# Side-chain changes in a nanobody designed against a Rhipicephalus peflin-like protein

Target, a peflin-like protein from Rhipicephalus (possibly a single domain): MDSRVVEEFIRRVGQRRTHPPIYLRTAALVLEFCTIRGATDCDDLLNMGCQAIQYWASVFQEFDLDRSGFVSNRGLEAALRECGYPVTGDLLACLCGVYSKDGRVFVDVFVKVCAVVGSVCP

Starting nanobody: QVQLVESGGGLVQAGGSLRLSCAASGFTTTRPVVYWYRQAPGKEREWVAAINTRVGETRYADSVKGRFTISRDNAKNTVYLQMNSLKPEDTAVYYCNVLAIDEYGTPYDYWGQGTQVTVSA

Predicted structure:
């Protein structure tokens, strides 16, 4: 993935006040997700990526009840189910072990998890 | 159109109780979460409580834990805030808030008009 495309994506996401800030690695994973889902050119990739982040961030906010910018491990499970990603107890424990920090999952991490899980689910 | 109407405010003596209601209409395009905020004179608006109306999960600010209870009636599309053991420092305008989704799919905060709660010593 061309780093200039990833940086343009981060810039476009950052222009929208309703989108969370995202890091370079997360942005790259979202664009990979979009490629797997059939994005064919740069404009399509950027638009699809922004729409995905907008959707995932809105689901995240449903479970970030105190608007802290993070959810609990239980909140992560519920949010992934709302996105339609089947998550079992063992998979959830693995995801939390890798991505949760002191029982907290931040919005950038949630977006990363959605991009990874969404890339391997039908 | 989205409408969000608070009711149930009023004047009550310290130690008393009130139940606030937040009735929603036209919210087929919102996330299923309702927040309560309050704003005392000369202070910034502060978060009080929230409920995820799909799953029933709740959260409370430390200042109200054990005294306030948020609940839902999905058949009436209404969220309630039961306020017990009220203190003068609970005096404020109470607002409900939802995450609305516009015609382009963009989420935004939508606020009700507020309802006054006054707790006398």
């Amino acid at each position: 993935m061309d780093s200039r495309v990833v940086e343009e994506f981060i810039r476009r996401v950052g222009q929208r006040r309703t989108h969370p800030p995202i890091y370079l690695r997360t942005a790259a994973l979202v664009l990979e997700f979009c490629t797997i889902r059939g994005a064919t050119d740069c404009d399509d990739l950027l638009n699809m990526g922004c729409q995905a982040i907008q959707y995932w961030a809105s689901v995240f906010q449903e479970f970030d009840l105190d608007r802290s910018g993070f959810v609990s491990n239980r909140g992560l499970e519920a949010a992934l189910r709302e996105c339609g990603y089947p998550v079992t107890g063992d998979l959830l424990a693995c995801l939390c072990g890798v991505y949760s920090k002191d029982g907290r999952v931040f919005v950038d991490v949630f977006v990363k998890v959605c991009a990874v899980v969404g890339s391997v689910c039908p | 159109q989205v409408q969000l109407v608070e009711s149930g405010g009023g004047l009550v003596q310290a130690g008393g109780s009130l139940r606030l209601s937040c009735a929603a209409s036209g919210f087929t395009t919102t996330r299923p979460v309702v927040y309560w905020y309050r704003q005392a004179p000369g202070k910034e608006r502060e978060w009080v409580a929230a409920i995820n109306t799909r799953v029933g999960e709740t959260r409370y600010a430390d200042s109200v834990k054990g005294r306030f209870t948020i609940s839902r009636d999905n058949a009436k599309n209404t969220v309630y805030l039961q306020m017990n053991s009220l203190k003068p420092e609970d005096t404020a305008v109470y607002y409900c808030n939802v995450l609305a989704i516009d015609e382009y799919g963009t989420p935004y905060d939508y606020w009700g008009q507020g309802t006054q709660v006054t707790v006398s010593a």

The target site comprised a helical stretch from Gln54 to Phe63, a loop from Asp64 to Arg67, and further helical residues from Arg74 to Glu82. Numbering runs sequentially along each chain, without an antibody scheme. All structures and binding outcomes here were computed, not measured. Each step changed the reference, meaning the best nanobody up to that point.

## 1. Tyrosine 35 to valine

Tyr35, in CDR1, packed against target Leu65 and Arg67 and hydrogen-bonded to the Gln61 backbone. Per the model, binding fell when it became valine. The variant could not be placed reliably, perhaps because valine is too short to stand in for the ring.

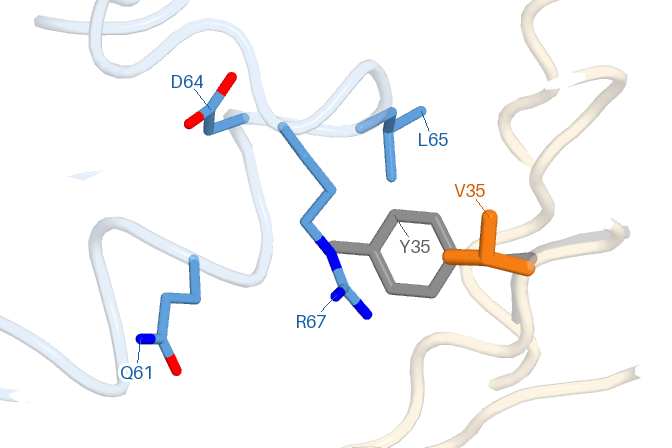
Tyrosine 35 to valine near target Gln61, Leu65 and Arg67, with the old side chain gray, the new one orange and target residues blue. These views use one predicted model apiece and draw its polar contacts as dashes; the discussion ignores those that don't recur across predictions.

## 2. Arginine 54 to tyrosine and aspartate 109 to glutamate

Arg54 (CDR2) formed salt bridges with target Glu62 and Glu82, and Asp109 (CDR3) with target Arg67. The pair compromised predicted affinity and left the pose uncertain. Lost charge at 54 or extra length at 109 could have been responsible.

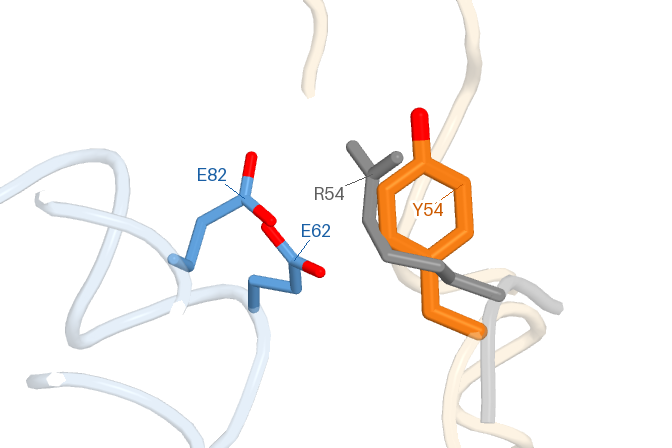
Arginine 54 to tyrosine, overlaid on the earlier pose, with target Glu62 and Glu82.

## 3. Leucine 99 to threonine and aspartate 109 to isoleucine

Leu99, in CDR3, lay against target Ser58 and Gln61, while Asp109 paired with target Arg67. With both changes installed, the nanobody was predicted to be an inferior binder, without a dependable pose. Threonine offers less packing surface and isoleucine has no charge, so either may have contributed.

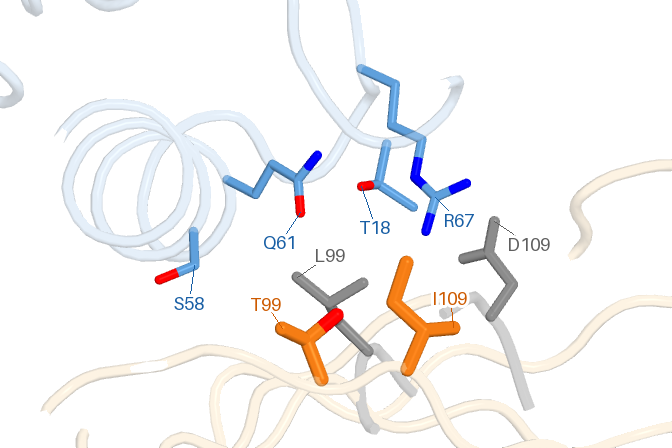
Leucine 99 to threonine and aspartate 109 to isoleucine, with target Ser58, Gln61 and Arg67.

## 4. Glycine 105 to aspartate and threonine 106 to isoleucine

Both CDR3 residues only grazed target Gln54. The computed effect of changing them was unfavorable, and no clear binding mode emerged. Such marginal contacts did not explain the loss.

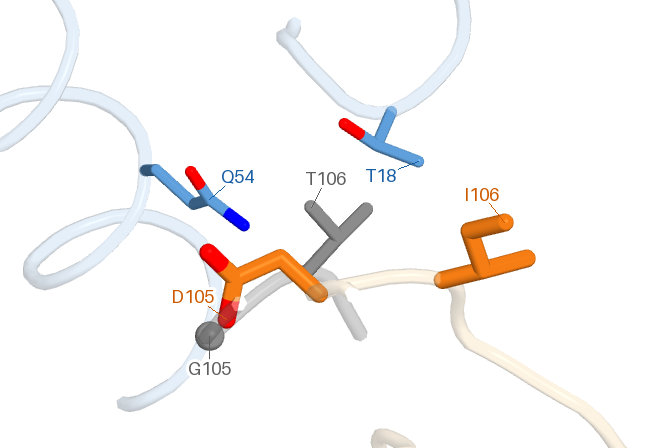
Glycine 105 to aspartate and threonine 106 to isoleucine, with target Thr18 and Gln54.

## 5. Proline 107 to arginine

Pro107, in CDR3, rested on target Gln54 and Ser58. Introducing arginine loosened the modelled grip and left the placement unresolved. A long, charged side chain may have fitted poorly where the compact ring had been.

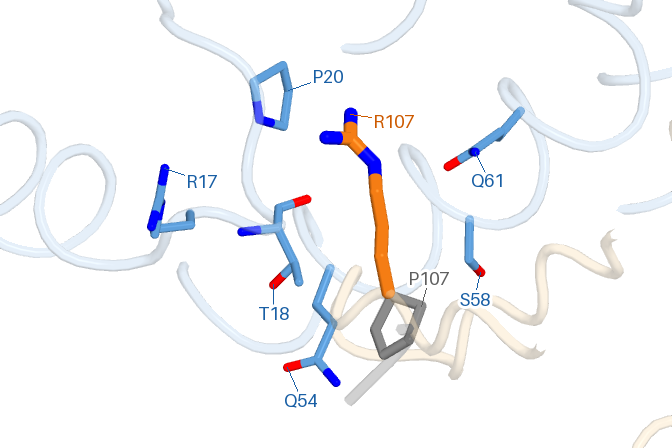
Proline 107 to arginine, overlaid on the earlier pose, near target Gln54, Ser58 and Gln61.

## 6. Arginine 31 to threonine

Arg31, in CDR1, packed against target Ser58 and Val59 and formed salt bridges with Glu62 and Glu82. Predicted binding moved downward with threonine, and the complex was poorly defined. This reference may have depended on the arginine's reach or charge.

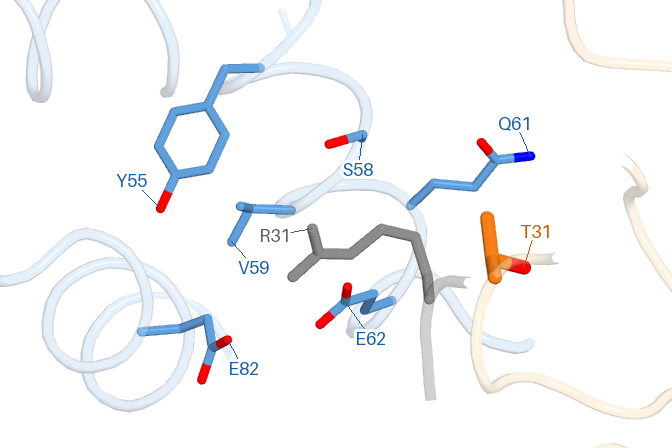
Arginine 31 to threonine, with target Ser58, Val59, Glu62 and Glu82.

## 7. Leucine 99 to isoleucine

This change kept the size and hydrophobicity of the side chain touching target Ser58 and Gln61. It reduced predicted affinity and gave no trustworthy pose. Shape probably mattered, since isoleucine, like the threonine of step 3, branches next to the backbone.

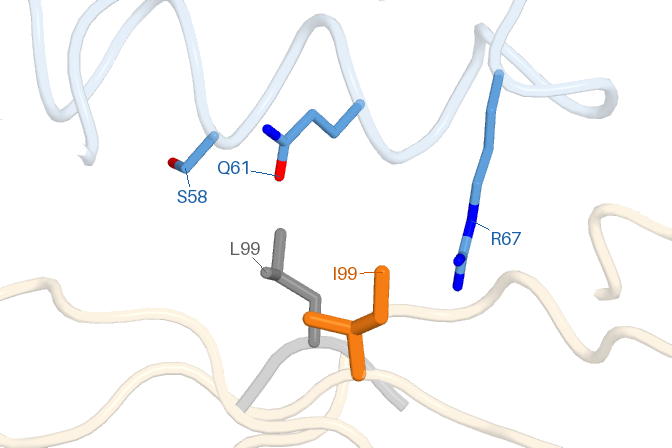
Leucine 99 to isoleucine, with target Ser58, Gln61 and Arg67.

## 8. Glutamate 57 to methionine

Glu57, in CDR2, packed against target Leu65. With methionine installed, the nanobody was predicted to be a far superior binder, and it became the reference.

Met57 reached target Phe63, Arg74 and Gly75. A flexible, nonpolar chain probably suited the phenyl ring and arginine stem better than a carboxylate did. Framework Trp47 gained packing and a backbone hydrogen bond with target Leu65. Nanobody Arg31 added packing on target Glu62 but lost Val59 and Glu82, and Pro107 left target Gln54.

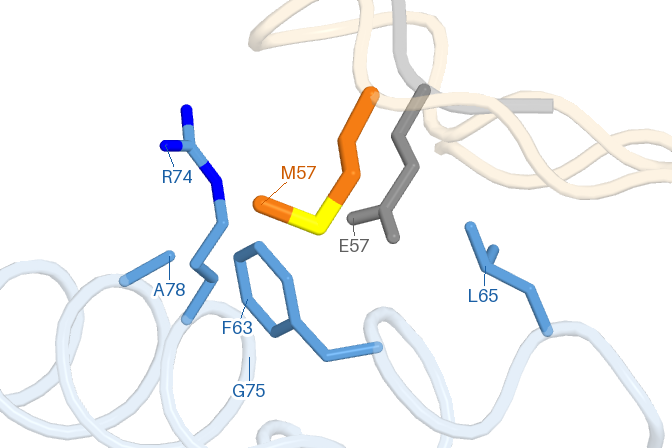
Glutamate 57 to methionine, with target Phe63, Leu65, Arg74 and Gly75.

## 9. Tyrosine 35 to aspartate and methionine 57 to glutamine

Tyr35 lay against target Leu65 and Arg67, and Met57 against target Phe63, Arg74 and Gly75. The predicted effect was strongly unfavorable, with no reliable pose. Both changes made a packing side chain more polar, a plausible cause, although their shares could not be separated.

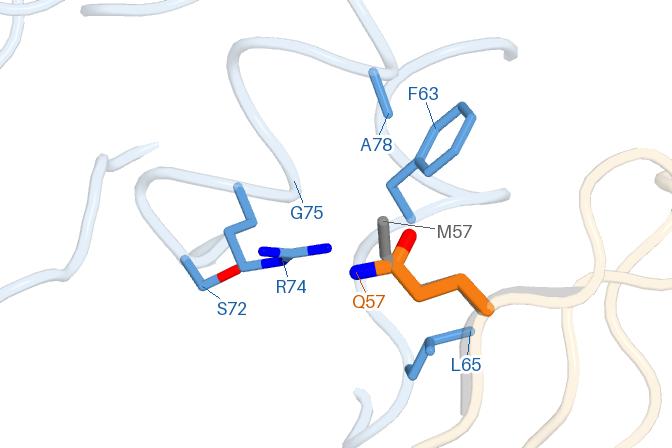
Methionine 57 to glutamine, overlaid on the earlier pose, with target Phe63, Arg74 and Gly75.

## 10. Arginine 59 to phenylalanine and glycine 105 to lysine

Arg59, in CDR2, packed against target Leu65 and Asp66, forming a salt bridge with the latter, but lay near the like-charged target Arg104. Gly105 only brushed target Gln54. Together the changes greatly loosened the modelled grip and left the pose undetermined. Any relief of repulsion was apparently outweighed, though neither change could be singled out.

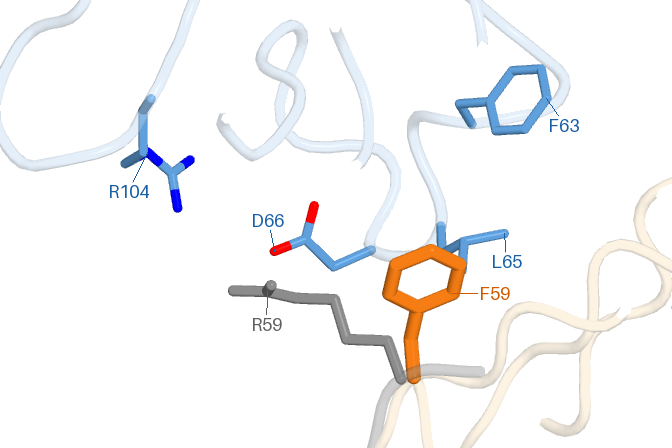
Arginine 59 to phenylalanine, overlaid on the earlier pose, with target Leu65, Asp66 and Arg104.

## 11. Glycine 105 to asparagine and proline 107 to serine

Gly105 made only slight contact with target Gln54, as did Pro107 with target Gln61. Per the model, binding rose, and the double variant became the reference.

Asn105 packed against target Gln54, Tyr55 and Ser58, with a backbone hydrogen bond to Gln54 and another bond to Ser58. Ser107 hydrogen-bonded to target Gln61, and Arg59 was no longer close to target Arg104. Small, neutral polar groups seemed to suit this polar helix face, but the credit belonged to the pair.

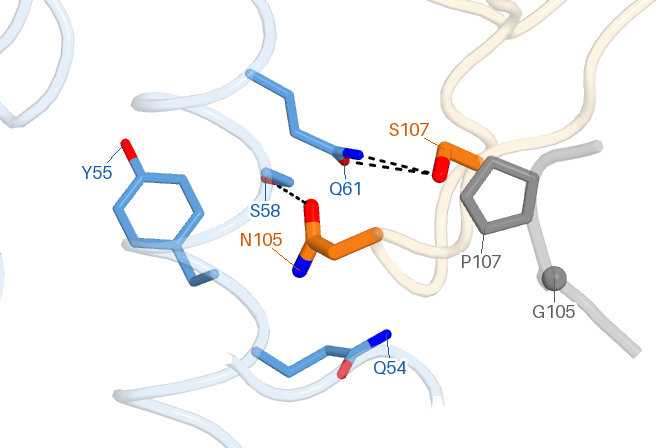
Glycine 105 to asparagine and proline 107 to serine, with target Gln54, Tyr55, Ser58 and Gln61.

## 12. Asparagine 97 to aspartate

Asn97, in CDR3, hydrogen-bonded to target Arg67. Aspartate left predicted affinity about the same and was not adopted. It formed a salt bridge with that arginine, but the cost of stripping water from a charge may have offset the gain.

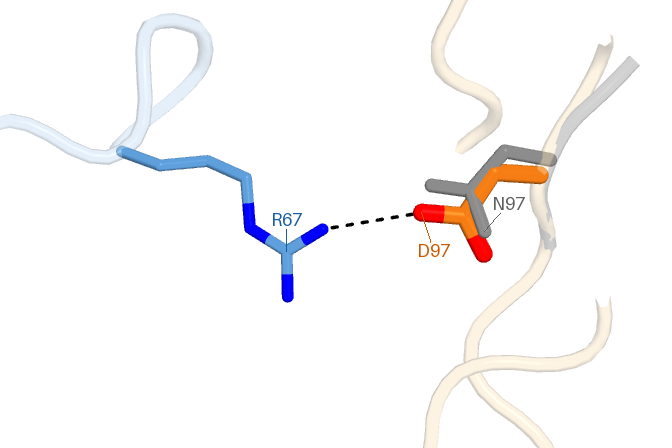
Asparagine 97 to aspartate, with target Arg67.

## 13. Tyrosine 35 to glutamate

Tyr35 still packed against target Leu65 and Arg67. With glutamate installed, the nanobody was predicted to be a much poorer binder and could not be positioned with confidence. A possible charge pair with the arginine apparently could not replace the ring's packing.

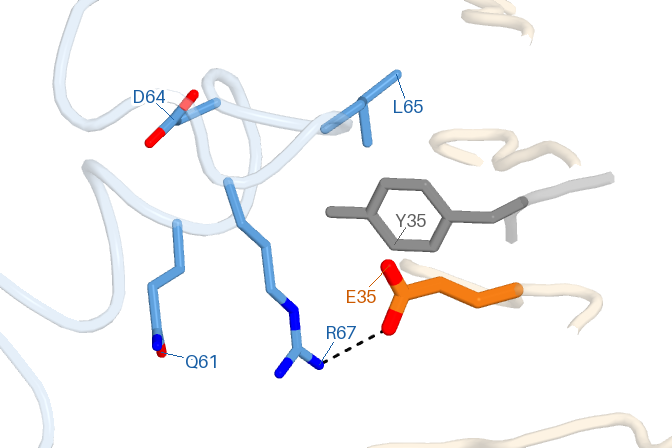
Tyrosine 35 to glutamate, with target Gln61, Leu65 and Arg67.

## 14. Asparagine 105 to glutamine

Asn105 packed and hydrogen-bonded along target Gln54, Tyr55 and Ser58. Lengthening it by one methylene was computed to be unfavorable. Gln105 kept the hydrogen bond to Ser58 but lost its packing there and the backbone bond to Gln54. Nanobody Trp47 also lost target Leu65, suggesting that the longer chain shifted the fit.

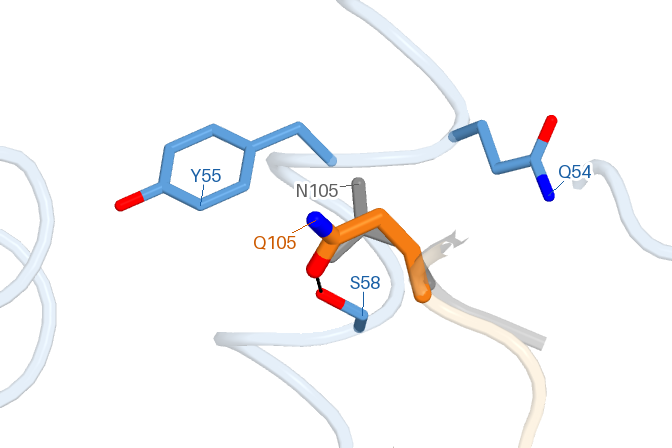
Asparagine 105 to glutamine, with target Gln54, Tyr55 and Ser58.

## 15. Arginine 31 to histidine

Arg31 now hydrogen-bonded to target Ser58 and made packing and a salt bridge with Glu62. Histidine left the modelled grip essentially unchanged and was not retained. It made no persistent target contact, and nanobody Val55 and Met57 lost target Phe63. The contacts did not explain this tolerance, though interactions gained since step 6 may have made the arginine less necessary.

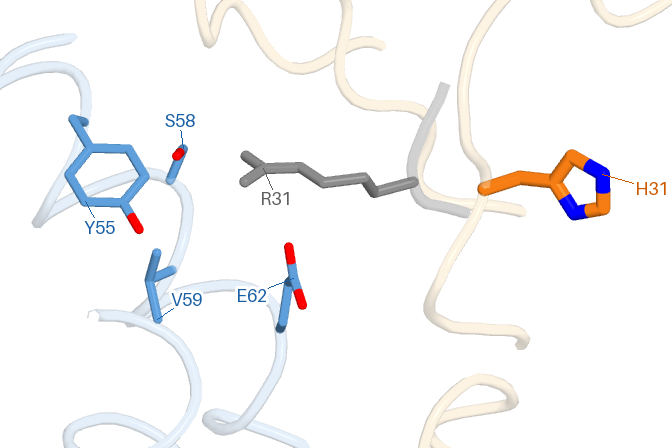
Arginine 31 to histidine, with target Ser58, Val59 and Glu62.

## 16. Valine 33 to asparagine

Val33, in CDR1, packed against target Glu62. Predicted binding dropped sharply with asparagine, even though it kept that contact and added a hydrogen bond to the Glu62 backbone. Enclosing a polar amide may have cost more than the bond returned.

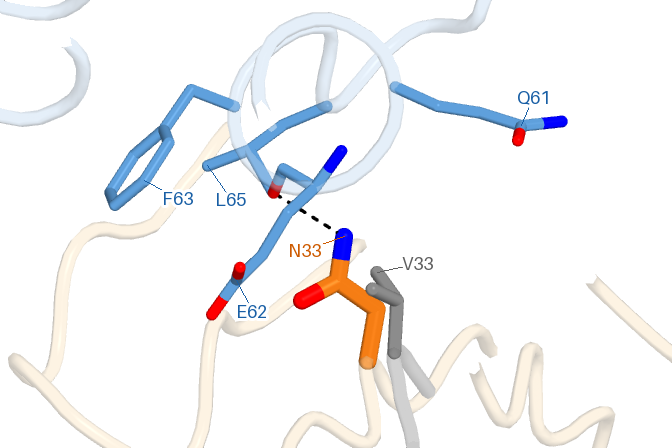
Valine 33 to asparagine, with target Glu62, Phe63 and Leu65.

## 17. Tyrosine 35 to phenylalanine and arginine 59 to tyrosine

Tyr35 rested on target Leu65 and Arg67, and Arg59 on target Leu65 and Asp66, with a salt bridge to the aspartate. The pair spared predicted affinity, and the reference stood. Both new rings kept the packing, while the salt bridge disappeared. Barring compensation between the changes, neither that bridge nor the Tyr35 hydroxyl was essential.

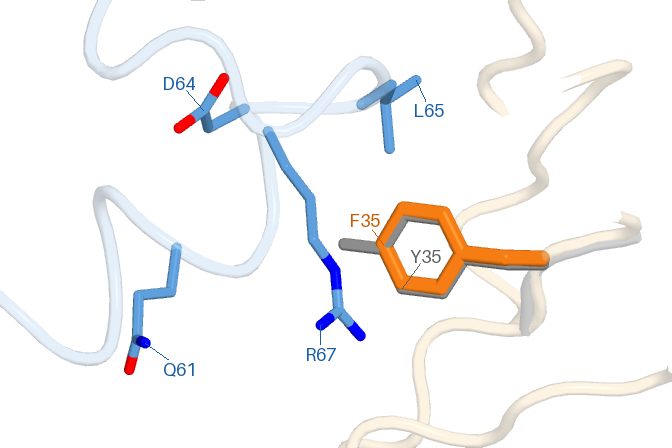
Tyrosine 35 to phenylalanine, with target Gln61, Leu65 and Arg67.

## 18. Proline 32 to leucine

Pro32, in CDR1, no longer touched the target consistently. With leucine installed, the nanobody was predicted to be a better binder and became the reference. Leu32 made no lasting target contact either, so any explanation, such as a more accommodating CDR1 backbone, remained conjecture.

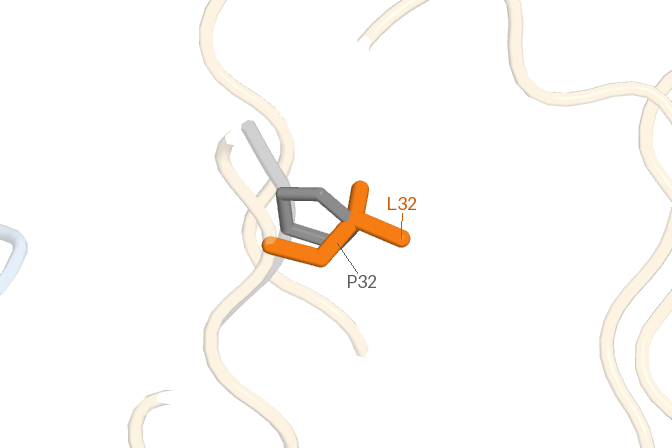
Proline 32 to leucine, with no target residue close enough to be drawn.

## The resulting design

The best design carried Leu32, Met57, Asn105 and Ser107. It was predicted to bind far better than the starting nanobody, with a confidently modelled interface.

Final nanobody: QVQLVESGGGLVQAGGSLRLSCAASGFTTTRLVVYWYRQAPGKEREWVAAINTRVGMTRYADSVKGRFTISRDNAKNTVYLQMNSLKPEDTAVYYCNVLAIDEYNTSYDYWGQGTQVTVSA

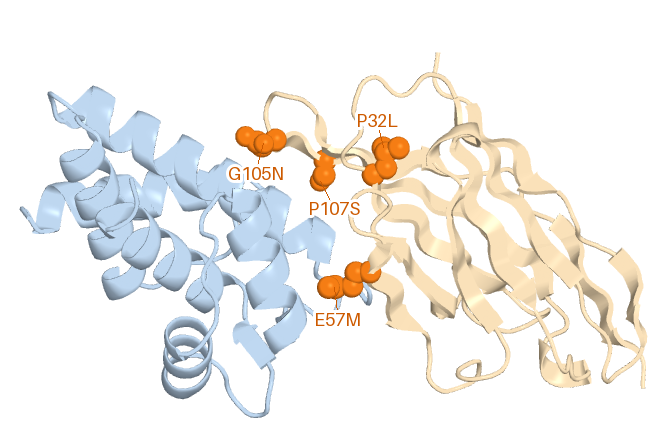
The final complex, with the target pale blue, the nanobody pale orange and side chains differing from the start as orange spheres.

## What the predictions favored

The predictions favored nonpolar packing around target Phe63 and Leu65. Methionine at nanobody position 57 gave the largest gain, and an aromatic ring at 35 suited target Leu65 and Arg67. Valine at 33, against target Glu62, and leucine at 99, against target Gln61, outperformed their replacements. Leucine was preferred to proline at 32 for reasons the contacts did not reveal.

Along the target helix from Gln54 to Gln61, the models favored short, neutral hydrogen-bonding residues, namely Asn105 together with Ser107. Nanobody Arg54 paired with target Glu62 and Glu82, and Asp109 with target Arg67, although neither was tested alone. That arginine also hydrogen-bonded to nanobody Tyr35, Tyr37 and Asn97 in the final model.

The predictions argued against valine or acidic residues at 35, asparagine at 33, early branching at 99, glutamine at 105, arginine at 107 and, in the starting design, threonine at 31. An added hydrogen bond or salt bridge did not by itself ensure better predicted binding.